Designing an antibody against a bacterial Hpt domain

This site on a bacterial Hpt domain protein poses a mixed chemical problem. Its mostly helical surface sets oily side chains beside polar groups, charges and exposed backbone, and a binder must cover the former without stranding the latter away from water.

Target sequence: MNFNEMAETIGLDEQDFREMAELFVSVGVADLDKLREAYANRNCQGVVMSAHSLKGASANLGFNDIYEIARRVEADARAQKLDGAGEAIGELERKLAGISAALGHH

Starting antibody Fv: VH: DVQLQESGPGLVKPSQSLSLTCTVTGYSITTFQPYNWIRQFPGNKLEWMGYILFNGFTSYNPSLKSRISITRDTSKNQFFLQLNSVTTEDTATYYCAIGLNDDSYWGQGTLVTVSA VL: DIVLTQSPTIMSVSPGEKVTLTCSASSSVSSFYLYWYQQKPGSSPKVWIYSTSRLLSGVPARFSGSGSGTSYSLTISSMEAEDAASYFCLQSTMASATFGGGTKLELK

Structure prediction before any mutation:
Amino acid sequence: MNFNEMAETIGLDEQDFREMAELFVSVGVADLDKLREAYANRNCQGVVMSAHSLKGASANLGFNDIYEIARRVEADARAQKLDGAGEAIGELERKLAGISAALGHH
Amino acid sequence: DVQLQESGPGLVKPSQSLSLTCTVTGYSITTFQPYNWIRQFPGNKLEWMGYILFNGFTSYNPSLKSRISITRDTSKNQFFLQLNSVTTEDTATYYCAIGLNDDSYWGQGTLVTVSA
Amino acid sequence: DIVLTQSPTIMSVSPGEKVTLTCSASSSVSSFYLYWYQQKPGSSPKVWIYSTSRLLSGVPARFSGSGSGTSYSLTISSMEAEDAASYFCLQSTMASATFGGGTKLELK
């Protein structure tokens, strides 16, 4: 995870990028919690809404791997398919934790 | 359904301030997205003016930074544009928008004419 | 600041012809943050292509996008009457956003 390189790509200095990444992780954890709850209840529309929010947030900072996972989960849920959502939730949790660790949180 | 509606005076005199409200329904302005103002001049050119984030952070077009202020009121689900010291060259259709990427929503726009 | 140049300002094309719209950047832009917007009279602009080459849901398959660095294009493989609109390229990040000047595509 190279925050300086990511910041340069979008035109922010590294400190501003890190502050936005802090906000992103906070919102992303909340969205993931909603996604997990909706999945547990087999609530396809709830999965759509929470995956959509995470997708949009990740695009803003260039977290492309999170973006692609969230986009796939959203699309599958719109088609009433949740088969891969459990694995995707685990991947998203690990990736958010990785960003949090890179920001200095453990 | 997500809807954005611009509102405010359609006519403003030169040297005064232009003030617009974006009212958002079906979407909470507390998400991690930029809440933008964009204007479209006669002759069709689009100009991004700036955005606000849910935590109050703003980013402005450098050409406007001395005259522009974007604010929000999350309890009303609204965000606002103020453009000071207007001239006739500020005559445009003003849009509010959530995001500008593949996950974006736009208002229908409001014409603001700057004329004596 | 990045300047996006689109020319010509107006392009007239016969039905069934291939259309290529160009967008030139004053400095290199990330293809992930390069967008195309479509706007019809009386309507707000809407995203048509994102991340250079990805079509929004509902956009006909005859549309495609390509490019990198300072040179980007939108292609319509066979012009249809409904494709007549203004098209804008956009570079947008959390730092800033810049629209190109636009090309009005007309049916001849």

All structures here are predicted, and the binding outcomes are computed from them, not measured. Numbering runs sequentially along each chain. Antibody residues are marked heavy or light, and all others belong to the target.

1. Heavy Pro34 grazes the target's Asn60, and light Phe32 rests against Asn64. How do heavy P34Y and light F32L affect the starting design? The variant probably underperforms it. Both new side chains meet the same partners, but heavy Phe32 loses its Leu61 contact and its backbone hydrogen bond to Asn60. Replacing the rigid proline may shift that loop, though neither substitution is tested alone.

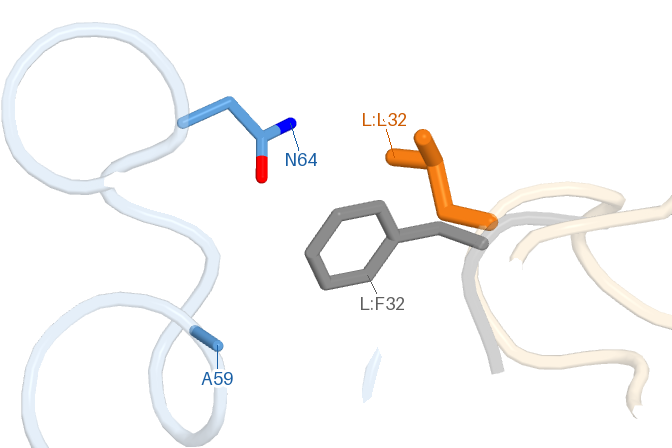
Light F32L, with the old side chain gray, the new one orange, and target Ala59 and Asn64 blue. Each close-up shows one of several predicted models, with close polar atoms joined by dashes; the text goes by what most predictions agree on, which may be fewer bonds.

2. Heavy Phe32 nestles among Leu23, Phe24, Val27, Ala57 and Leu61, while heavy Tyr105 hydrogen-bonds to His52. Does binding rise after heavy F32M and Y105F? No, it is predicted to stay flat. The methionine reaches the same nonpolar patch, although the hydrogen bonds to Asn60 and His52 disappear. A large, flexible hydrophobe apparently can stand in for the ring.

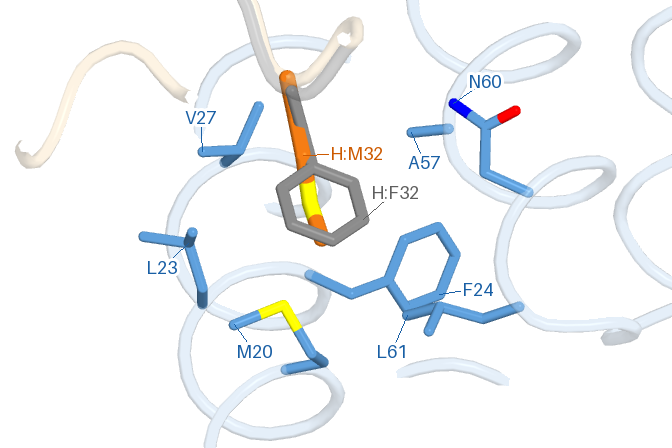
Heavy F32M with target Leu23, Phe24, Val27, Ala57 and Leu61.

3. Heavy Asn55 brushes Leu23, part of the patch that heavy Phe32 covers. What is the expected outcome of heavy F32Y and N55D? Binding is likely to be severely impaired. The model cannot place the antibody reliably, so the new contacts are unknown. Either a hydroxyl or a charge could be costly beside this oily surface.

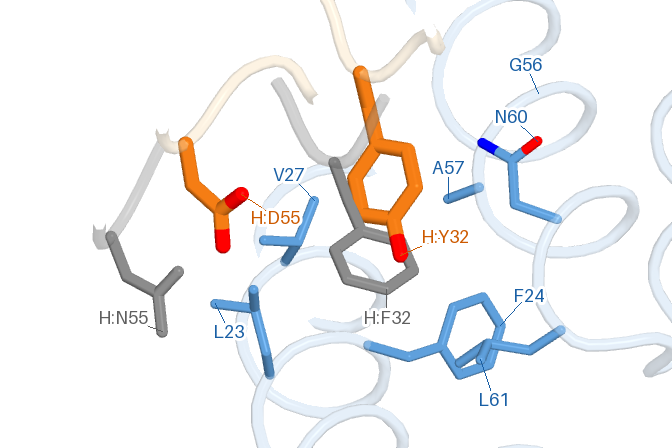
Heavy F32Y and N55D with target Leu23, Phe24, Val27, Ala57 and Leu61.

4. With heavy F32A alone, which trims the ring on that patch to a methyl group, does the binder become less sticky? Yes, it is predicted to be far less sticky. No dependable bound arrangement emerges. Since methionine is tolerated, the likely problem is lost nonpolar bulk.

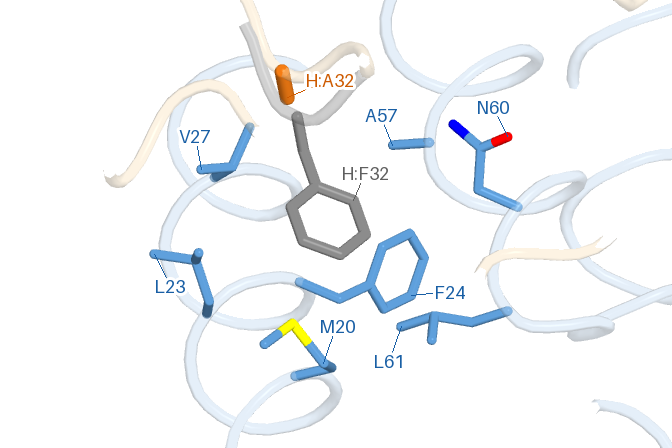
Heavy F32A with target Leu23, Phe24, Val27, Ala57 and Leu61.

5. Heavy Phe57 leans on Met20, while light Thr93 touches Ile10 and hydrogen-bonds to its backbone. Tighter or looser binding after heavy F57V and light T93I? Neither, really, in the prediction. Light Ile93 keeps the contact without the bond. Heavy Val57 leaves Met20, but heavy Leu53 now meets it and may compensate.

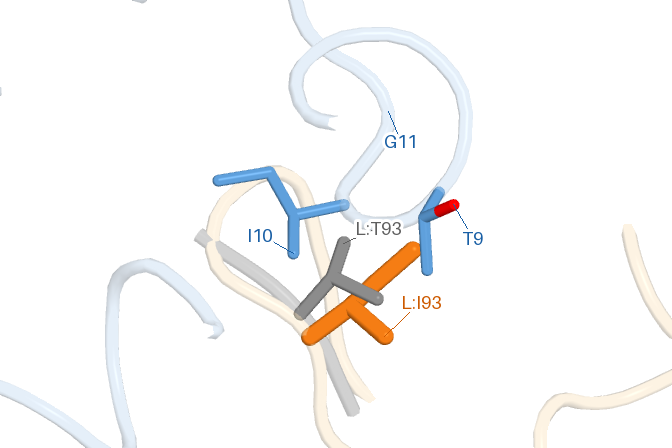
Light T93I with target Thr9, Ile10 and Gly11.

6. Heavy Asp103 lies against His52, and light Tyr33 touches Ile10 while hydrogen-bonding to the Gly62 backbone. How does a variant with heavy D103Q and light Y33F compare with the best design so far? It probably matches it. Heavy Gln103 bonds to the backbones of His52 and Gly56 and reaches Lys55. Light Phe33 contacts Ile10 and Gly62 but loses the hydrogen bond, so gains and losses may cancel.

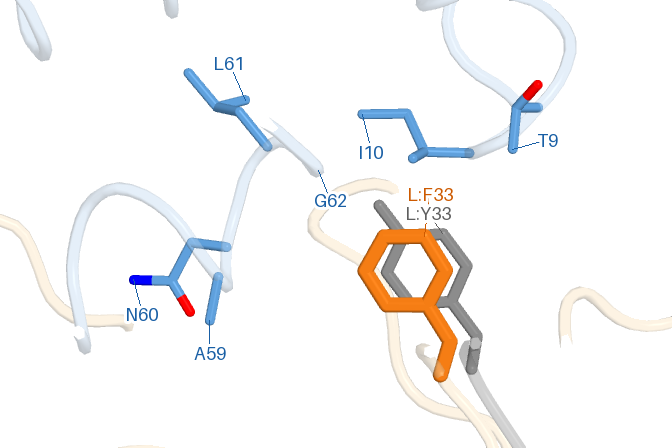
Light Y33F with target Ile10, Ala59 and Gly62.

7. Heavy Gln33 hydrogen-bonds to Asn60, and light Ala95 sits against the loop residues Gly11 and Leu12. Does binding rise after heavy Q33K and light A95T? No, predicted binding falls sharply. With no trustworthy structure, the cause stays open: lysine may bring an unpaired charge, or threonine may crowd the loop.

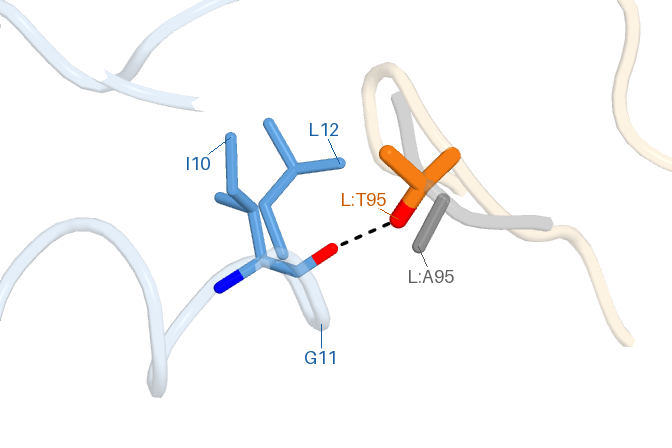
Light A95T with target Ile10, Gly11 and Leu12.

8. Light Ser30 skims Thr9, and light Thr93 bonds to the Ile10 backbone. What should be expected of light S30N and T93V? Binding is likely comparable. Light Asn30 settles against Thr9, and light Val93 touches Ile10 without the hydrogen bond. Valine shares threonine's branched shape, which may be enough here.

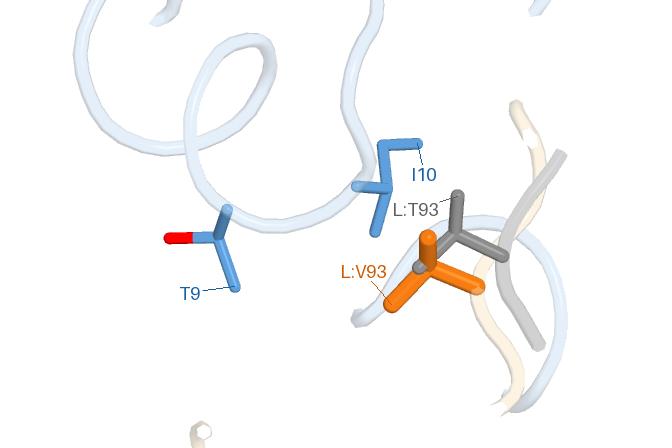
Light T93V with target Thr9 and Ile10.

9. Heavy Pro34 only just reaches Asn60, and heavy Asn101 grazes Gly56, Ala59 and Asn60. Do heavy P34S and N101D make the binder less sticky? Yes, according to the prediction. Neither new residue holds a lasting contact, while heavy Phe54 loses Val27 and light Ala95 loses Leu12. Both variants lacking the proline suffer, suggesting that it shapes the loop, though the new charge could also be responsible.

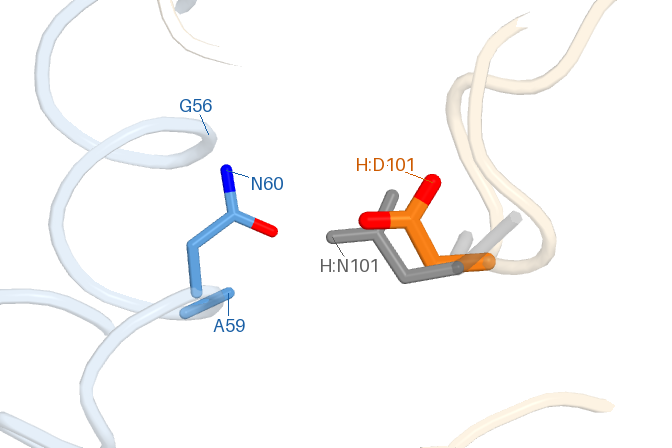
Heavy N101D with target Gly56, Ala59 and Asn60.

10. Heavy Phe32 covers the nonpolar patch, and heavy Asp102 hydrogen-bonds to Tyr67. Tighter or looser after heavy F32Y and D102S? Much looser, as computed. Heavy Ser102 keeps the Tyr67 bond, while heavy Tyr32 bonds to the Met20 backbone but loses Leu61 and the Asn60 bond. Together with round 3, this suggests that the patch accommodates a hydroxyl poorly, although the tyrosine is never tested alone.

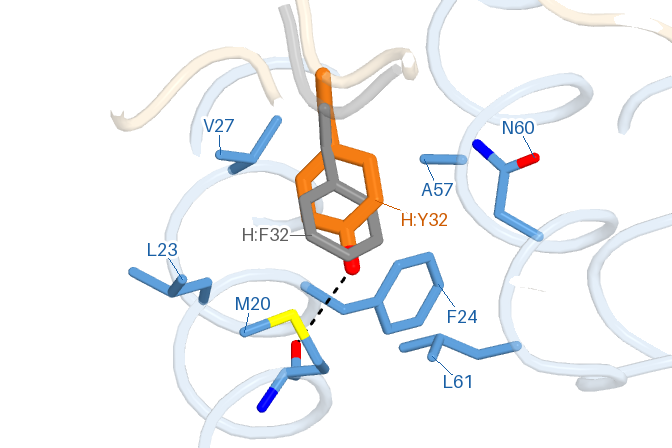
Heavy F32Y with target Met20, Leu23, Phe24, Val27, Ala57 and Leu61.

11. Heavy Asn101 lightly touches Gly56, Ala59 and Asn60, while light Met94 contacts Met20 and Asn60. How do heavy N101G and light M94L affect the binder? The variant probably outperforms the starting design, and both substitutions carry forward. Heavy Gly101 makes no stable contact, and light Leu94 lies against Asn60 and Leu61. Leucine may fit this helix better, or glycine may relieve crowding, but their effects cannot be separated.

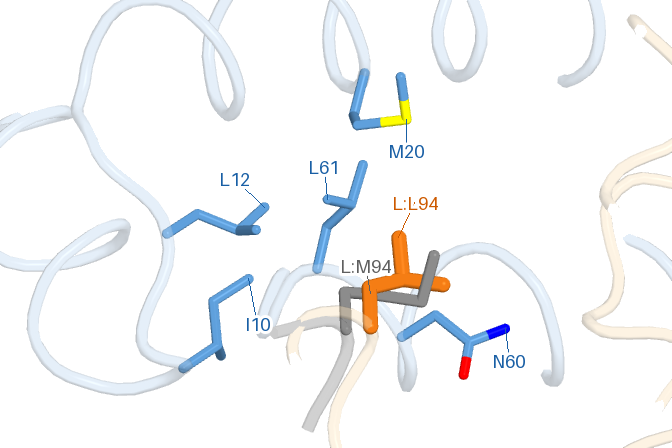
Light M94L with target Met20, Asn60 and Leu61.

12. Heavy Thr31 has no consistent contact with the target. Does binding rise after heavy T31I? Yes, it is predicted to rise, and the substitution joins the best design so far. The isoleucine merely brushes Ser53, but heavy Tyr27 now rests against His52 and hydrogen-bonds to it. The benefit may therefore come from a repositioned loop, despite heavy Asp103 now lying near the similarly charged Glu74.

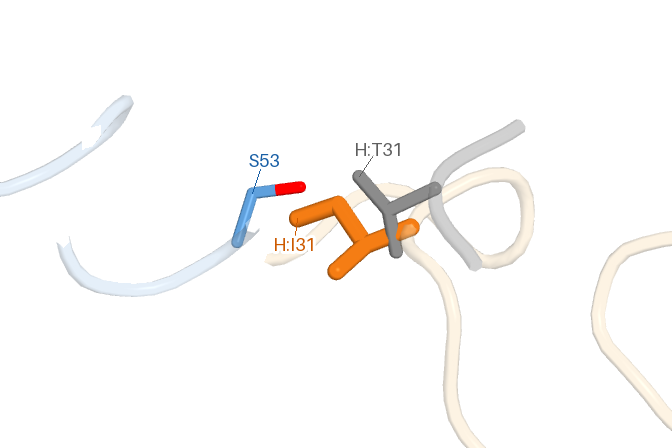
Heavy T31I with target Ser53.

13. Light Thr93 still touches Ile10 and bonds to its backbone. What is the expected outcome of light T93N? Binding is likely impaired. Light Asn93 keeps the contact but loses the bond, while light Ala95 gains a backbone bond to Ile10. Isoleucine and valine also gave up threonine's bond, without evident cost in their paired rounds, so the branched shape that all three share may matter more.

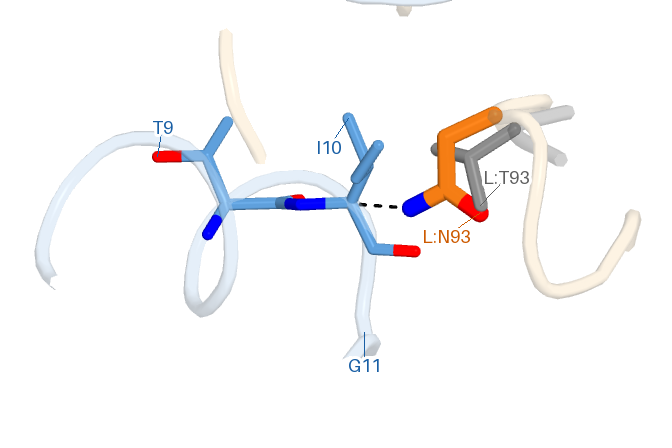
Light T93N with target Thr9, Ile10 and Gly11.

14. Heavy Tyr27 lies against His52 and hydrogen-bonds to it. Does heavy Y27S make the binder less sticky? Yes, far less in the model. The serine loses His52 and heavy Phe32 loses Val27, although backbone bonds to Asn60 and Ile10 appear elsewhere. Serine's hydroxyl presumably sits on too short a side chain to reach the histidine.

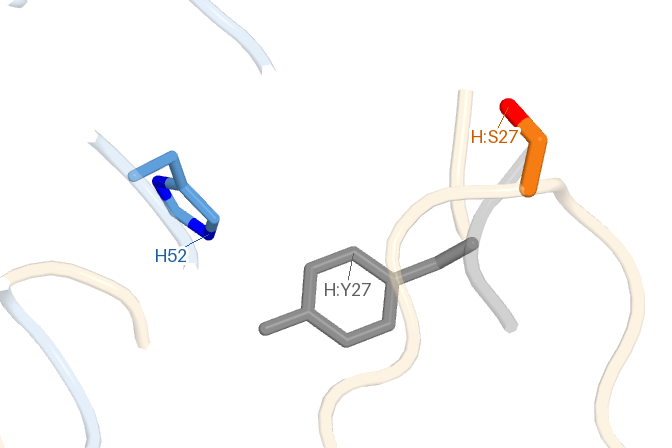
Heavy Y27S with target His52.

15. Heavy Y27F keeps the ring that meets His52 and removes only the hydroxyl. Tighter or looser? Predicted binding is looser, though the drop is smaller than with serine. Heavy Phe27 cannot form the hydrogen bond and scarcely reaches His52. The ring probably supplies reach and surface, while the hydroxyl holds it in place.

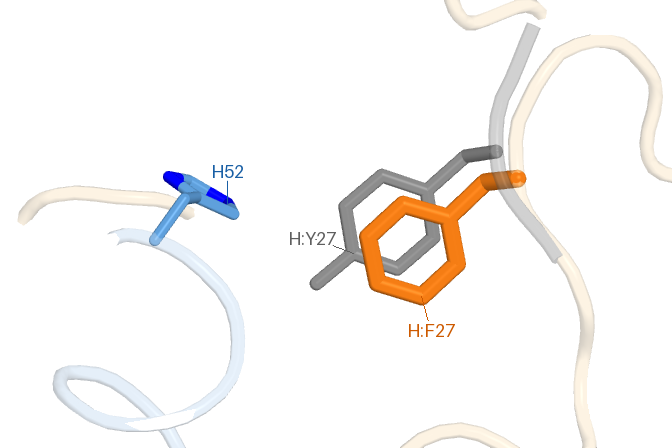
Heavy Y27F with target His52.

16. Heavy Tyr105 now only grazes His52. How does heavy Y105R compare with the best design so far? It probably underperforms. The arginine finds no steady partner, and light Phe32 loses Tyr67. The contacts explain little, but the tolerance of phenylalanine in round 2 suggests that a ring suits this position better than a flexible cation.

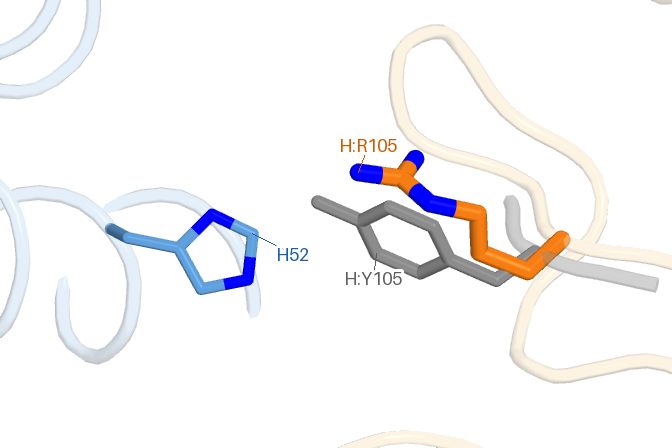
Heavy Y105R with target His52.

The best design overall comes from round 12 and combines heavy T31I, heavy N101G and light M94L. It is predicted to bind far better than the start, with a confidently modelled interface.

Final sequence: VH: DVQLQESGPGLVKPSQSLSLTCTVTGYSITIFQPYNWIRQFPGNKLEWMGYILFNGFTSYNPSLKSRISITRDTSKNQFFLQLNSVTTEDTATYYCAIGLGDDSYWGQGTLVTVSA VL: DIVLTQSPTIMSVSPGEKVTLTCSASSSVSSFYLYWYQQKPGSSPKVWIYSTSRLLSGVPARFSGSGSGTSYSLTISSMEAEDAASYFCLQSTLASATFGGGTKLELK

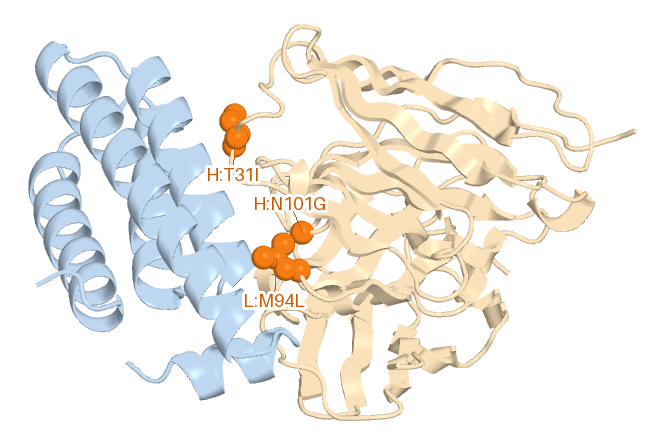
The final complex, with the target pale blue, the binder pale orange, and side chains that differ from the start as orange spheres.

The predictions favor two anchors: a large nonpolar side chain at heavy 32, phenylalanine or perhaps methionine, against Phe24, Val27, Ala57 and Leu61, and a tyrosine at heavy 27 against His52, apparently helped by heavy Ile31. They also favor heavy Gly101 together with light Leu94, and threonine or a similarly branched residue at light 93 beside Ile10. Around these, heavy Leu53, Phe54 and Phe57 cover Met20, Leu23 and Val27. Light Tyr33 and heavy Asp102 supply hydrogen bonds, and salt bridges join heavy Asp103 to Lys55 and light Arg54 to Glu68.

The predictions disfavor alanine at heavy 32, removing the ring or hydroxyl of heavy Tyr27, asparagine at light 93 and arginine at heavy 105. On the weaker evidence of paired substitutions, they also argue against tyrosine at heavy 32, replacing heavy Pro34, and combining heavy Lys33 with light Thr95.